Designing a minibinder for a DNA adenine methylase

How can a small helical protein cover a surface where tryptophans and phenylalanines lie among charged side chains? Burying rings is generally favorable, but burying a charge without a partner is costly. This site on the DNA adenine methylase of Xenorhabdus doucetiae poses that problem.

The target sequence, possibly one domain of the enzyme: PHLPAGQRLVEPFAGSCAVMMNTDYPSYLVADVNTDLINFYWFVVNFPELVIAEGEWLFRRNNKLDYYWFRGAFNGNGCEKRPDFKVINGWQAYYSVREMLADSQKRTYSNACNAGHVWGWQAFWFLYLNRHGFNGLCRYNAAGEFNVPYGKYKQVYFPDAEIRAFSEKARNADILNLEWQDTLSRVDYGDVVYCDPPYLGTFSQYHQSVFSQADHEALAADLYALNVHLGVPVTVS

The 74-residue starting binder: NKVEELFQEILALMRKKVKEANEKNDDKALMKLMILGFRLFKLGFDYDDKVEKGEDTKEIEKKLEKLKKKVEKV

Backbone model:
Amino acid sequence: PHLPAGQRLVEPFAGSCAVMMNTDYPSYLVADVNTDLINFYWFVVNFPELVIAEGEWLFRRNNKLDYYWFRGAFNGNGCEKRPDFKVINGWQAYYSVREMLADSQKRTYSNACNAGHVWGWQAFWFLYLNRHGFNGLCRYNAAGEFNVPYGKYKQVYFPDAEIRAFSEKARNADILNLEWQDTLSRVDYGDVVYCDPPYLGTFSQYHQSVFSQADHEALAADLYALNVHLGVPVTVS
Amino acid sequence: NKVEELFQEILALMRKKVKEANEKNDDKALMKLMILGFRLFKLGFDYDDKVEKGEDTKEIEKKLEKLKKKVEKV
């Protein structure tokens, strides 16, 4: 698609960041409400080779039992979803380290993504689950648990080149865990806004973030105001 | 057995090191411990796989000894 010229592209609903990866603006502000996604992007930007190394090990474990074990770990439920597996005390290490690091991780990334936590294990599992889950879905139930069933793909491509490209491209990007209203409040002269909001009925994708008709109307009003008052080009998908 | 005992020793050491790093607000140490913790987690899976297949686990033991030393240095 042909987007207007500008100094910075702003995406309040970043998702996969496909627009950032396929455009060539001098800088970007990309935001999303999904904390797991933004945490993953933080590790890709700052530690791409770590994500690759740990991800490659995970991707070699493409089977139903490991998938549900890792999904349980991601959700904090433990290994009882894989009854024939004995992880020697990795579960205790997981819980101990996760609990002890949770509050201190907030202190280590006050500038980078504002997600509240930086947790490498979650980033590694997030990539794995999204690529091995049914239809590549990123979906949560009302309790905030990732609930996508195993995808049963014969082979799953590990995206090492894409991870490195994202890390390089994102050097000129601010990647933030923000609601769309907060993101739009950061728009300034010279920006271009691209919005790809959820369709109505995308209830469980981001923890009950139902994008209502009222939300759509509020978004349109805010975008109109930005266009009229700041001269910001706006594209809505 | 010796590999399982080594796992327990490393877990205990990591708990101690995380507590110390938290008390000092040592975020660099906490990041290192997170990374080393994931390596221990991976070795647990690899060990279980080898035991199920009846394969030798001495390589895992060697990797655990190296990991233990890295945790001690944090």
């Amino acid at each position: 698609p042909h987007l207007p010229a500008g100094q910075r592209l702003v995406e309040p609903f970043a998702g996969s960041c496909a627009v950032m990866m396929n455009t060539d603006y001098p800088s970007y502000l990309v935001a999303d409400v999904n904390t797991d996604l933004i945490n993953f992007y933080w590790f890709v930007v700052n530690f791409p080779e770590l994500v690759i190394a740990e991800g490659e090990w995970l991707f070699r474990r493409n089977n139903k039992l490991d998938y549900y074990w890792f999904r349980g770990a991601f959700n904090g439920n433990g290994c009882e979803k894989r009854p024939d597996f004995k992880v020697i005390n990795g579960w205790q290490a997981y819980y101990s380290v996760r609990e002890m690091l949770a509050d201190s991780q907030k202190r280590t990334y006050s500038n980078a993504c504002n997600a509240g936590h930086v947790w490498g294990w979650q980033a590694f599992w997030f990539l794995y689950l999204n690529r091995h889950g049914f239809n590549g879905l990123c979906r949560y139930n009302a309790a905030g648990e990732f609930n996508v069933p195993y995808g049963k793909y014969k082979q799953v491509y590990f995206p090492d080149a894409e991870i490195r490209a994202f890390s390089e491209k994102a050097r000129n990007a601010d990647i933030l865990n923000l609601e769309w209203q907060d993101t739009l409040s950061r728009v300034d002269y010279g920006d271009v806004v691209y919005c790809d909001p959820p369709y109505l009925g995308t209830f469980s994708q981001y923890h009950q973030s139902v994008f209502s008709q009222a939300d759509h109307e509020a978004l349109a009003a805010d975008l109109y105001a930005l266009n009229v008052h700041l001269g910001v080009p706006v594209t809505v998908s | 057995n010796k590999v399982e005992e080594l796992f327990q020793e490393i877990l205990a050491l990591m708990r101690k090191k995380v507590k110390e790093a938290n008390e000092k607000n040592d975020d660099k140490a906490l990041m290192k411990l997170m990374i080393l913790g994931f390596r221990l987690f991976k070795l647990g899976f690899d060990y279980d796989d080898k035991v199920e297949k009846g394969e030798d686990t001495k390589e895992i033991e060697k990797k655990l000894e190296k990991l233990k030393k890295k945790v001690e240095k944090v």

All structures and binding outcomes here are computed, not measured. Each trial edits the parent, the best design so far, and its edits are discarded unless stated otherwise. Edited residues belong to the binder, and the residues they contact belong to the target.

What follows from Met34→Ala, Asp48→Glu and Glu52→Arg, all in the second helix? Met34 nestles among Phe43, Leu101, Trp119, Gly120 and Trp121, Asp48 meets Phe85 and Val87, and Glu52 grazes Asp84.

Prediction: The variant ranks far lower. Ala34 touches only His117, Glu48 meets Phe85 and Ile88, and Arg52 pairs with Asp84 but approaches the like-charged Arg82. Emptying the methionine's hydrophobic pocket is a likely cost.

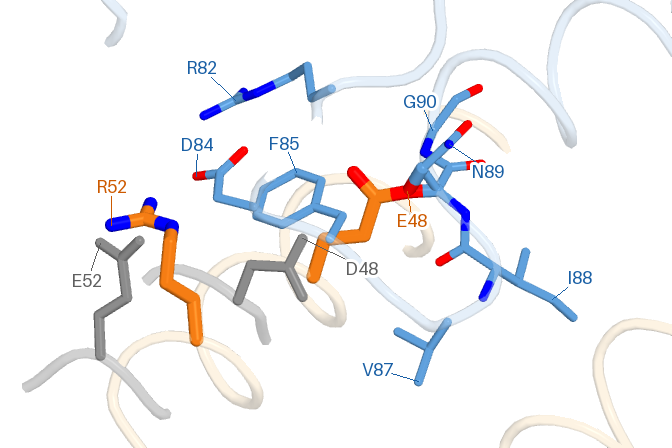
Asp48→Glu and Glu52→Arg near target Arg82, Asp84 and Phe85, with old side chains gray, new ones orange and target residues blue. Here and below, any dashes link polar atoms that lie close in one sampled model; the text counts only contacts that most of the models share.

How do Phe38→Ile and Arg39→Lys fare? Phe38, midway along the second helix, rests against Glu54, Leu58, Trp121 and Phe124, while Arg39 brushes Glu54.

Prediction: They are far inferior by the score, and no reliable pose emerges. Isoleucine probably cannot replace a flat ring among aromatic neighbors.

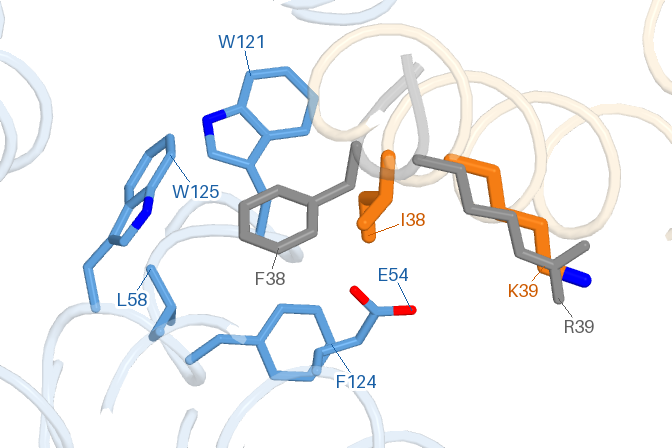
Phe38→Ile and Arg39→Lys near target Glu54, Trp121 and Phe124.

What about Glu20→Lys, Asn25→Gly and Phe45→Trp? Glu20 has no lasting contact, loop residue Asn25 hydrogen-bonds to Arg107, and Phe45 meets Trp57, Arg61, Trp69, Phe70, Phe85 and Val87.

Prediction: The rank is essentially unchanged. Trp45 lies against Trp57, Asp66, Trp69 and Phe70, while Lys20 and Gly25 lack steady partners. Gains and losses may cancel.

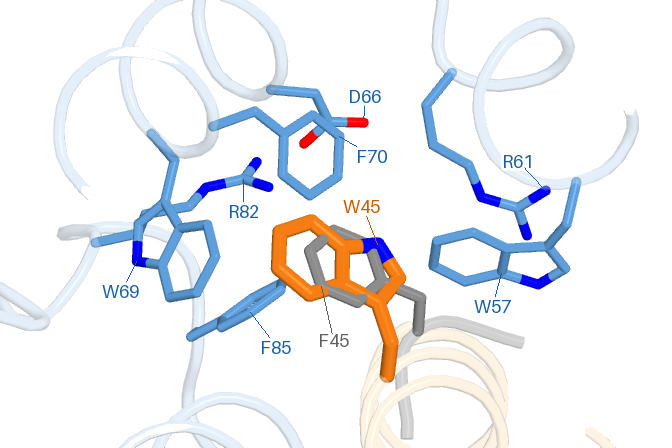
Phe45→Trp near target Trp57, Trp69 and Phe70.

What do Gln8→Ile and Arg15→Glu do in the first helix? Gln8 skims Gln92, and Arg15 leans on Met100.

Prediction: This design ranks lower. Both new residues keep the same neighbors, so the contacts leave the drop unexplained.

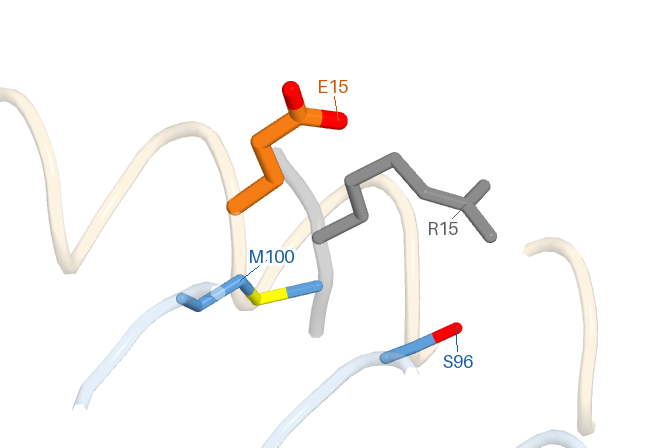
Arg15→Glu near target Ser96 and Met100.

Where do Glu4→Asp, Arg15→Phe and Phe38→Ala lead? Glu4 lacks a steady partner, Arg15 touches Met100, and Phe38 sits against Trp121 and Phe124.

Prediction: The result ranks far lower and cannot be placed with confidence. Losing the ring at 38 is the likeliest cause, though that edit is not isolated.

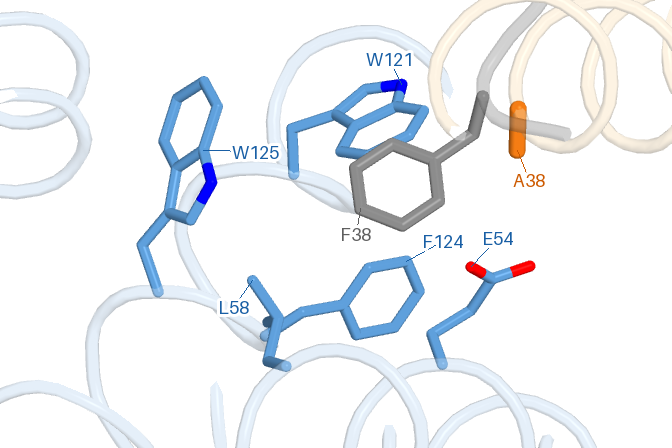
Phe38→Ala near target Leu58, Trp121 and Phe124.

What if Phe38→Ala comes with Met14→Arg and Asp27→Gln? Phe38 fills its aromatic niche, Met14 grazes Val97, and Asp27 touches Thr108.

Prediction: This too is far inferior by the score, with no dependable pose. Every replacement of Phe38 shares that result despite different companions, suggesting the ring is an anchor.

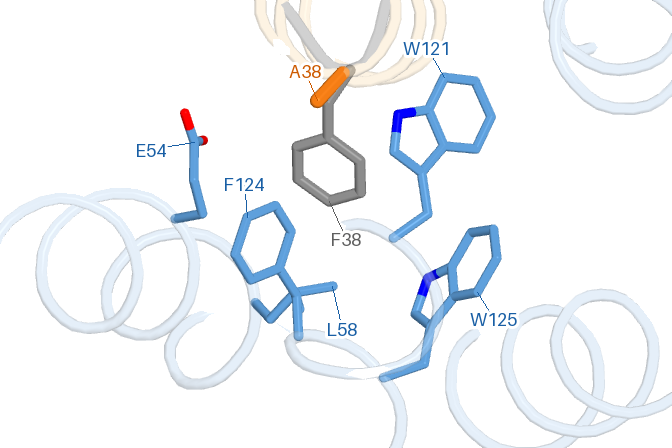
Phe38→Ala, overlaid on the parent's pose, near target Trp121 and Phe124.

How do Asn22→Gln, Gly37→Met and Lys42→Val compare? Asn22 lightly touches Met100, Ser104 and Arg107, Gly37 skims Trp121, and Lys42 lies on Trp57 and forms a salt bridge with Glu54.

Prediction: They rank far lower. Gln22 stays peripheral, Met37 reaches Val97, Met100 and Trp121, and Val42 keeps only Trp57. The lost salt bridge or crowding at 37 may outweigh the added contact.

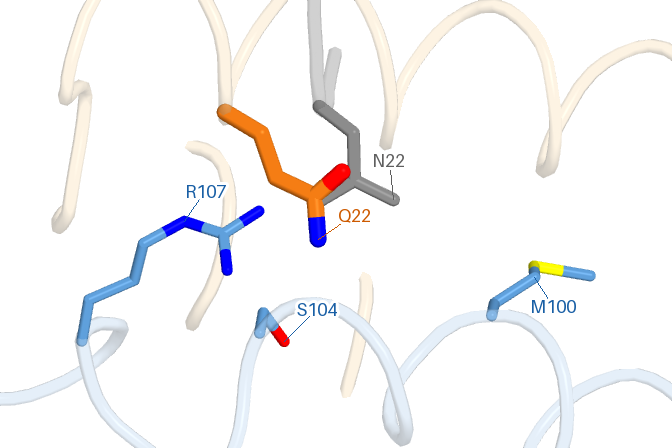
Asn22→Gln near target Met100, Ser104 and Arg107.

What comes of Met34→Lys and Arg39→Lys? Met34 occupies the pocket lined by Phe43, Leu101 and Trp121, and Arg39 just reaches Glu54.

Prediction: By the score, the pair is far inferior, and the pose is uncertain. Burying a charge in a hydrophobic pocket is probably expensive.

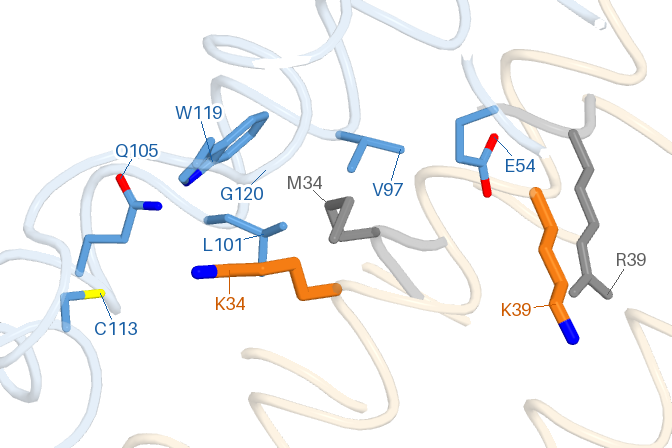
Met34→Lys and Arg39→Lys near target Glu54, Leu101 and Trp119.

What happens with Glu4→Gln and Met31→Phe? Glu4 makes no lasting contact, while Met31, early in the second helix, rests on Trp42 and Phe43.

Prediction: The variant ranks higher and becomes the parent. Phe31 meets Phe43 and Phe47, and Gln4 brushes Asn89. Ring-against-ring packing plausibly helps, although either edit could contribute.

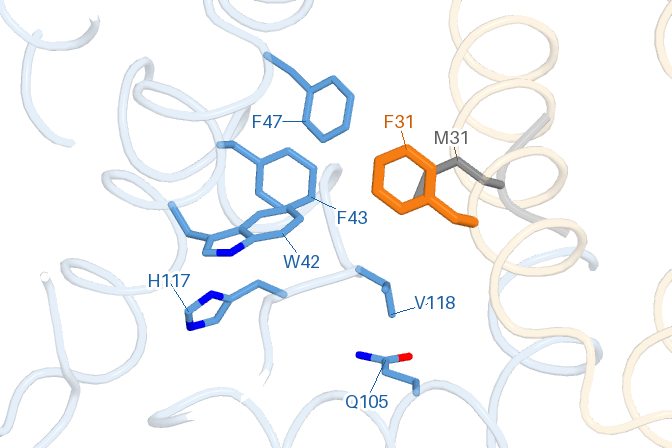
Met31→Phe near target Trp42, Phe43 and Phe47.

How does this parent take Asp27→Trp and Gly37→Ala? Asp27 now forms a salt bridge with Arg107, and Gly37 grazes Val97 and Trp121.

Prediction: The edited design ranks far lower. Trp27 only skims Val118, and Ala37 presses on Val97. The broken charge pair may be responsible, or position 37 may have little room for a side chain.

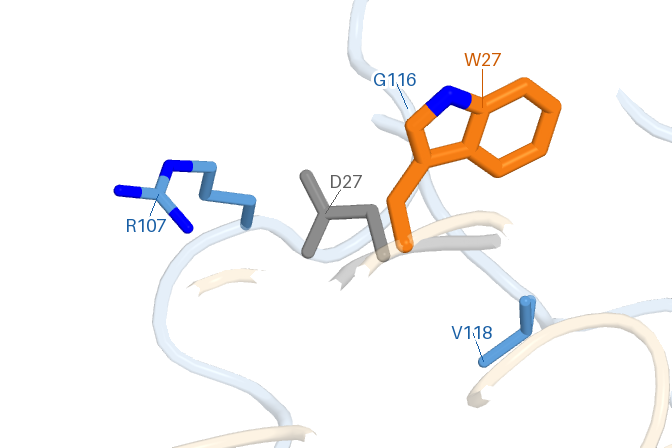
Asp27→Trp near target Arg107 and Val118.

What of Phe45→Trp, Asp49→Glu and Glu52→Asn, late in the second helix? Here Phe45 contacts Trp57, Arg61, Phe70, Gly90 and Trp91, Asp49 pairs with Arg61, and Glu52 has no steady partner.

Prediction: The set is superior by the score, and all three edits carry forward. Trp45 spans Trp57, Arg61, Trp69, Phe70, Arg82 and Phe85. Glu49 keeps the salt bridge and touches Phe85, though it nears the acidic Asp66. Asn52 hydrogen-bonds to the backbone of Asp84 and Lys86. Since Trp45 brings no net gain in its earlier combination, the benefit may depend on these neighbors.

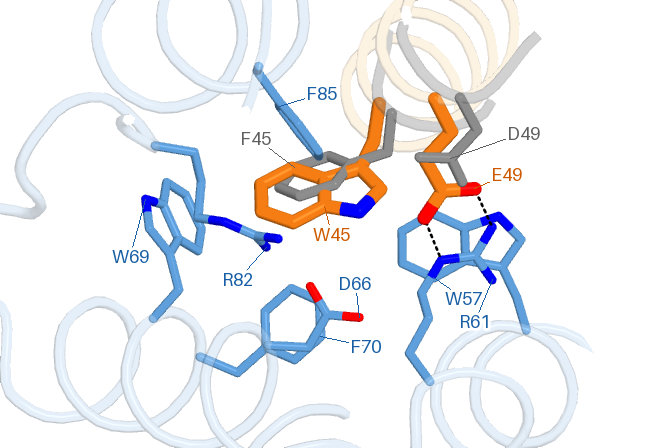
Phe45→Trp and Asp49→Glu near target Trp57, Arg61 and Phe85.

What results from Leu11→Ser, Asn22→His and Glu49→Lys? Leu11 lies on Ser96 and Met100, Asn22 hydrogen-bonds to Arg107, and Glu49 pairs with Arg61.

Prediction: The design ranks far lower, without a trustworthy pose. Lys49 would be expected to repel Arg61, and serine offers less hydrophobic surface than leucine.

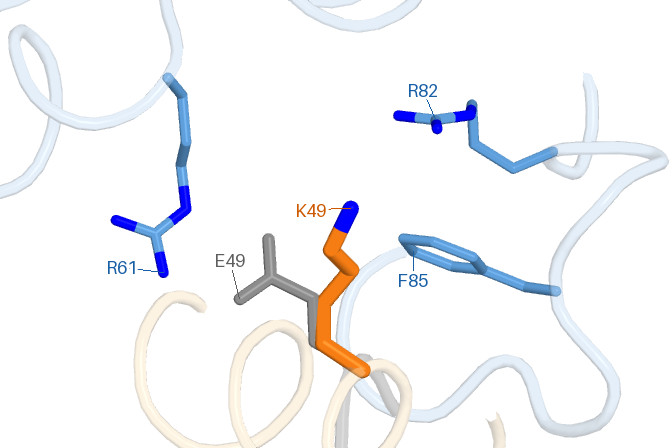
Glu49→Lys, overlaid on the parent's pose, near target Arg61, Arg82 and Phe85.

How do Asn25→Ile, Asp27→Ala and Phe41→Ile perform? Asn25 brushes Arg107, Asp27 pairs with Arg107 and touches His117, and Phe41 is surrounded by Trp57, Trp69, Phe70, Gly90, Tyr94 and Trp121.

Prediction: They prove far inferior by the score. Ile25 has no lasting contact, Ala27 only grazes His117, and Ile41 meets Ala93, Tyr94 and Trp121. Reduced aromatic packing and the missing salt bridge may both count.

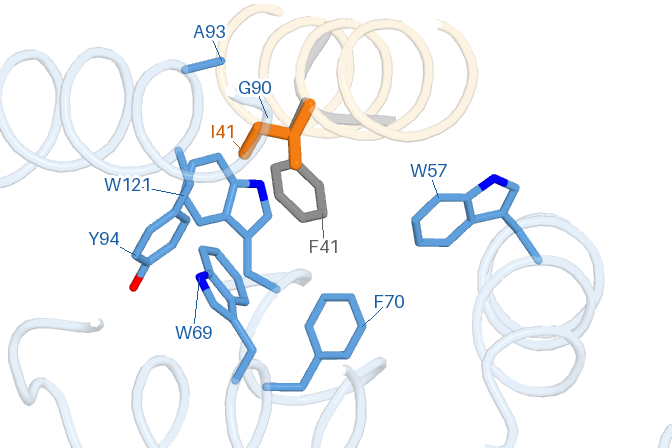
Phe41→Ile near target Trp69, Phe70, Tyr94 and Trp121.

What about Leu40→Met, Asp46→Ala and Glu49→Gln? Leu40 skims Ala93, Asp46 hydrogen-bonds to Trp57, and both acids pair with Arg61.

Prediction: This combination ranks far lower. The binder shifts, with Met40 against Ala93, Ala46 out of steady contact and Gln49 hydrogen-bonded to Asp66. Depriving Arg61 of both acids is the probable cost.

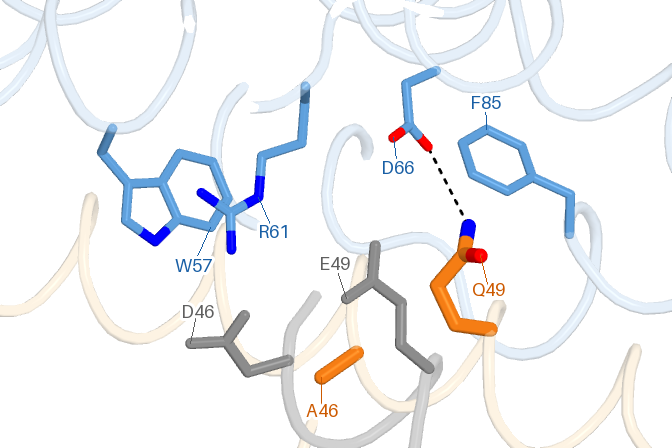
Glu49→Gln and Asp46→Ala near target Trp57, Arg61 and Asp66.

And Leu40→Met with Phe41→Arg and Gly44→Asp? Leu40 brushes Ala93, Phe41 sits in the aromatic cluster, and Gly44 just reaches Asn89 and Gly90.

Prediction: Far inferior by the score, this variant has no reliable placement. The cluster probably disfavors a charge, and aspartate may crowd the target's backbone.

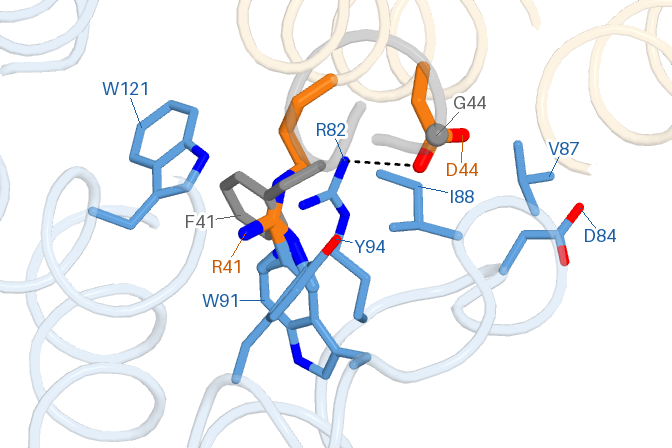
Phe41→Arg and Gly44→Asp near target Val87, Trp91, Tyr94 and Trp121.

What do Ile35→Ser and Asp48→Asn change? Ile35 rests on Leu50. Asp48 lies along Phe85, Val87 and Ile88, hydrogen-bonding to Asn89 and to the backbone of Asn89 and Gly90.

Prediction: The pair ranks far lower. Ser35 loses Leu50, and Asn48 bonds instead to the backbone of Val87 and Ile88. Either the lost hydrophobic contact or the rearranged hydrogen bonds could explain it.

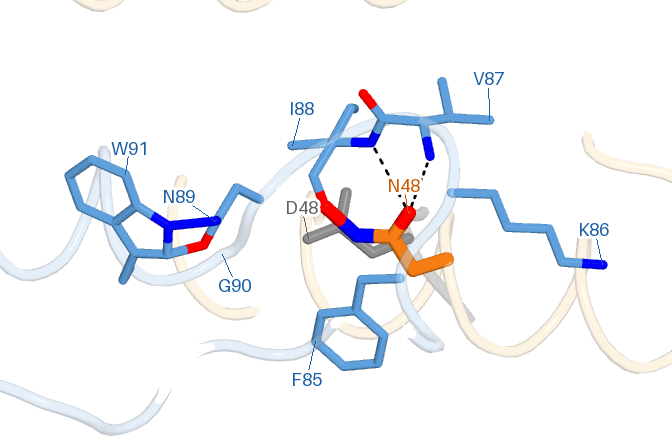
Asp48→Asn near target Val87, Ile88, Asn89 and Gly90.

The best design overall carries Glu4→Gln, Met31→Phe, Phe45→Trp, Asp49→Glu and Glu52→Asn. It ranks far higher than the start, and its interface is predicted with confidence.

Its sequence: NKVQELFQEILALMRKKVKEANEKNDDKALFKLMILGFRLFKLGWDYDEKVNKGEDTKEIEKKLEKLKKKVEKV

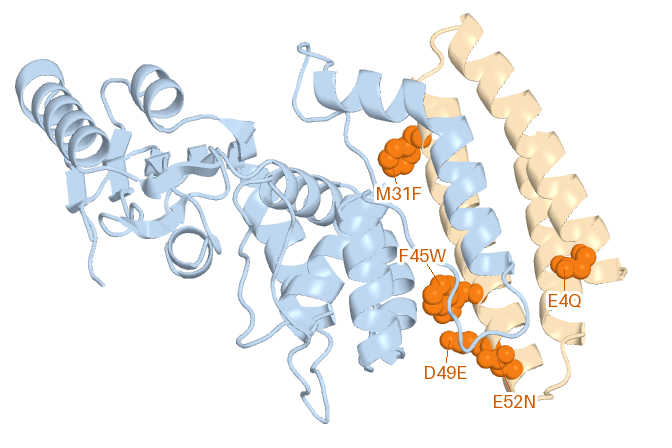
The final complex, with the target pale blue, the binder pale orange and side chains that differ from the start as orange spheres.

What does this target want from a binder? The predictions favor a hydrophobic stripe along the binder's second helix: aromatic rings at 31, 38, 41 and 45, methionine in the pocket at 34, and isoleucine at 35, with glycine leaving room at 37 and 44. Leu11 in the binder's first helix adds cover over target Met100.

Around that stripe, they favor matched polar partners: binder Asp27 for target Arg107, Lys42 for target Glu54, acids at 46 and 49 for target Arg61, and Asp48 and Asn52 for the target's backbone. Because the edits come in groups, these preferences are inferences. The predictions argue against shrinking the side chains at 34, 38 or 41, putting charge into the hydrophobic stripe, and neutralizing or reversing the acids that face the target's arginines.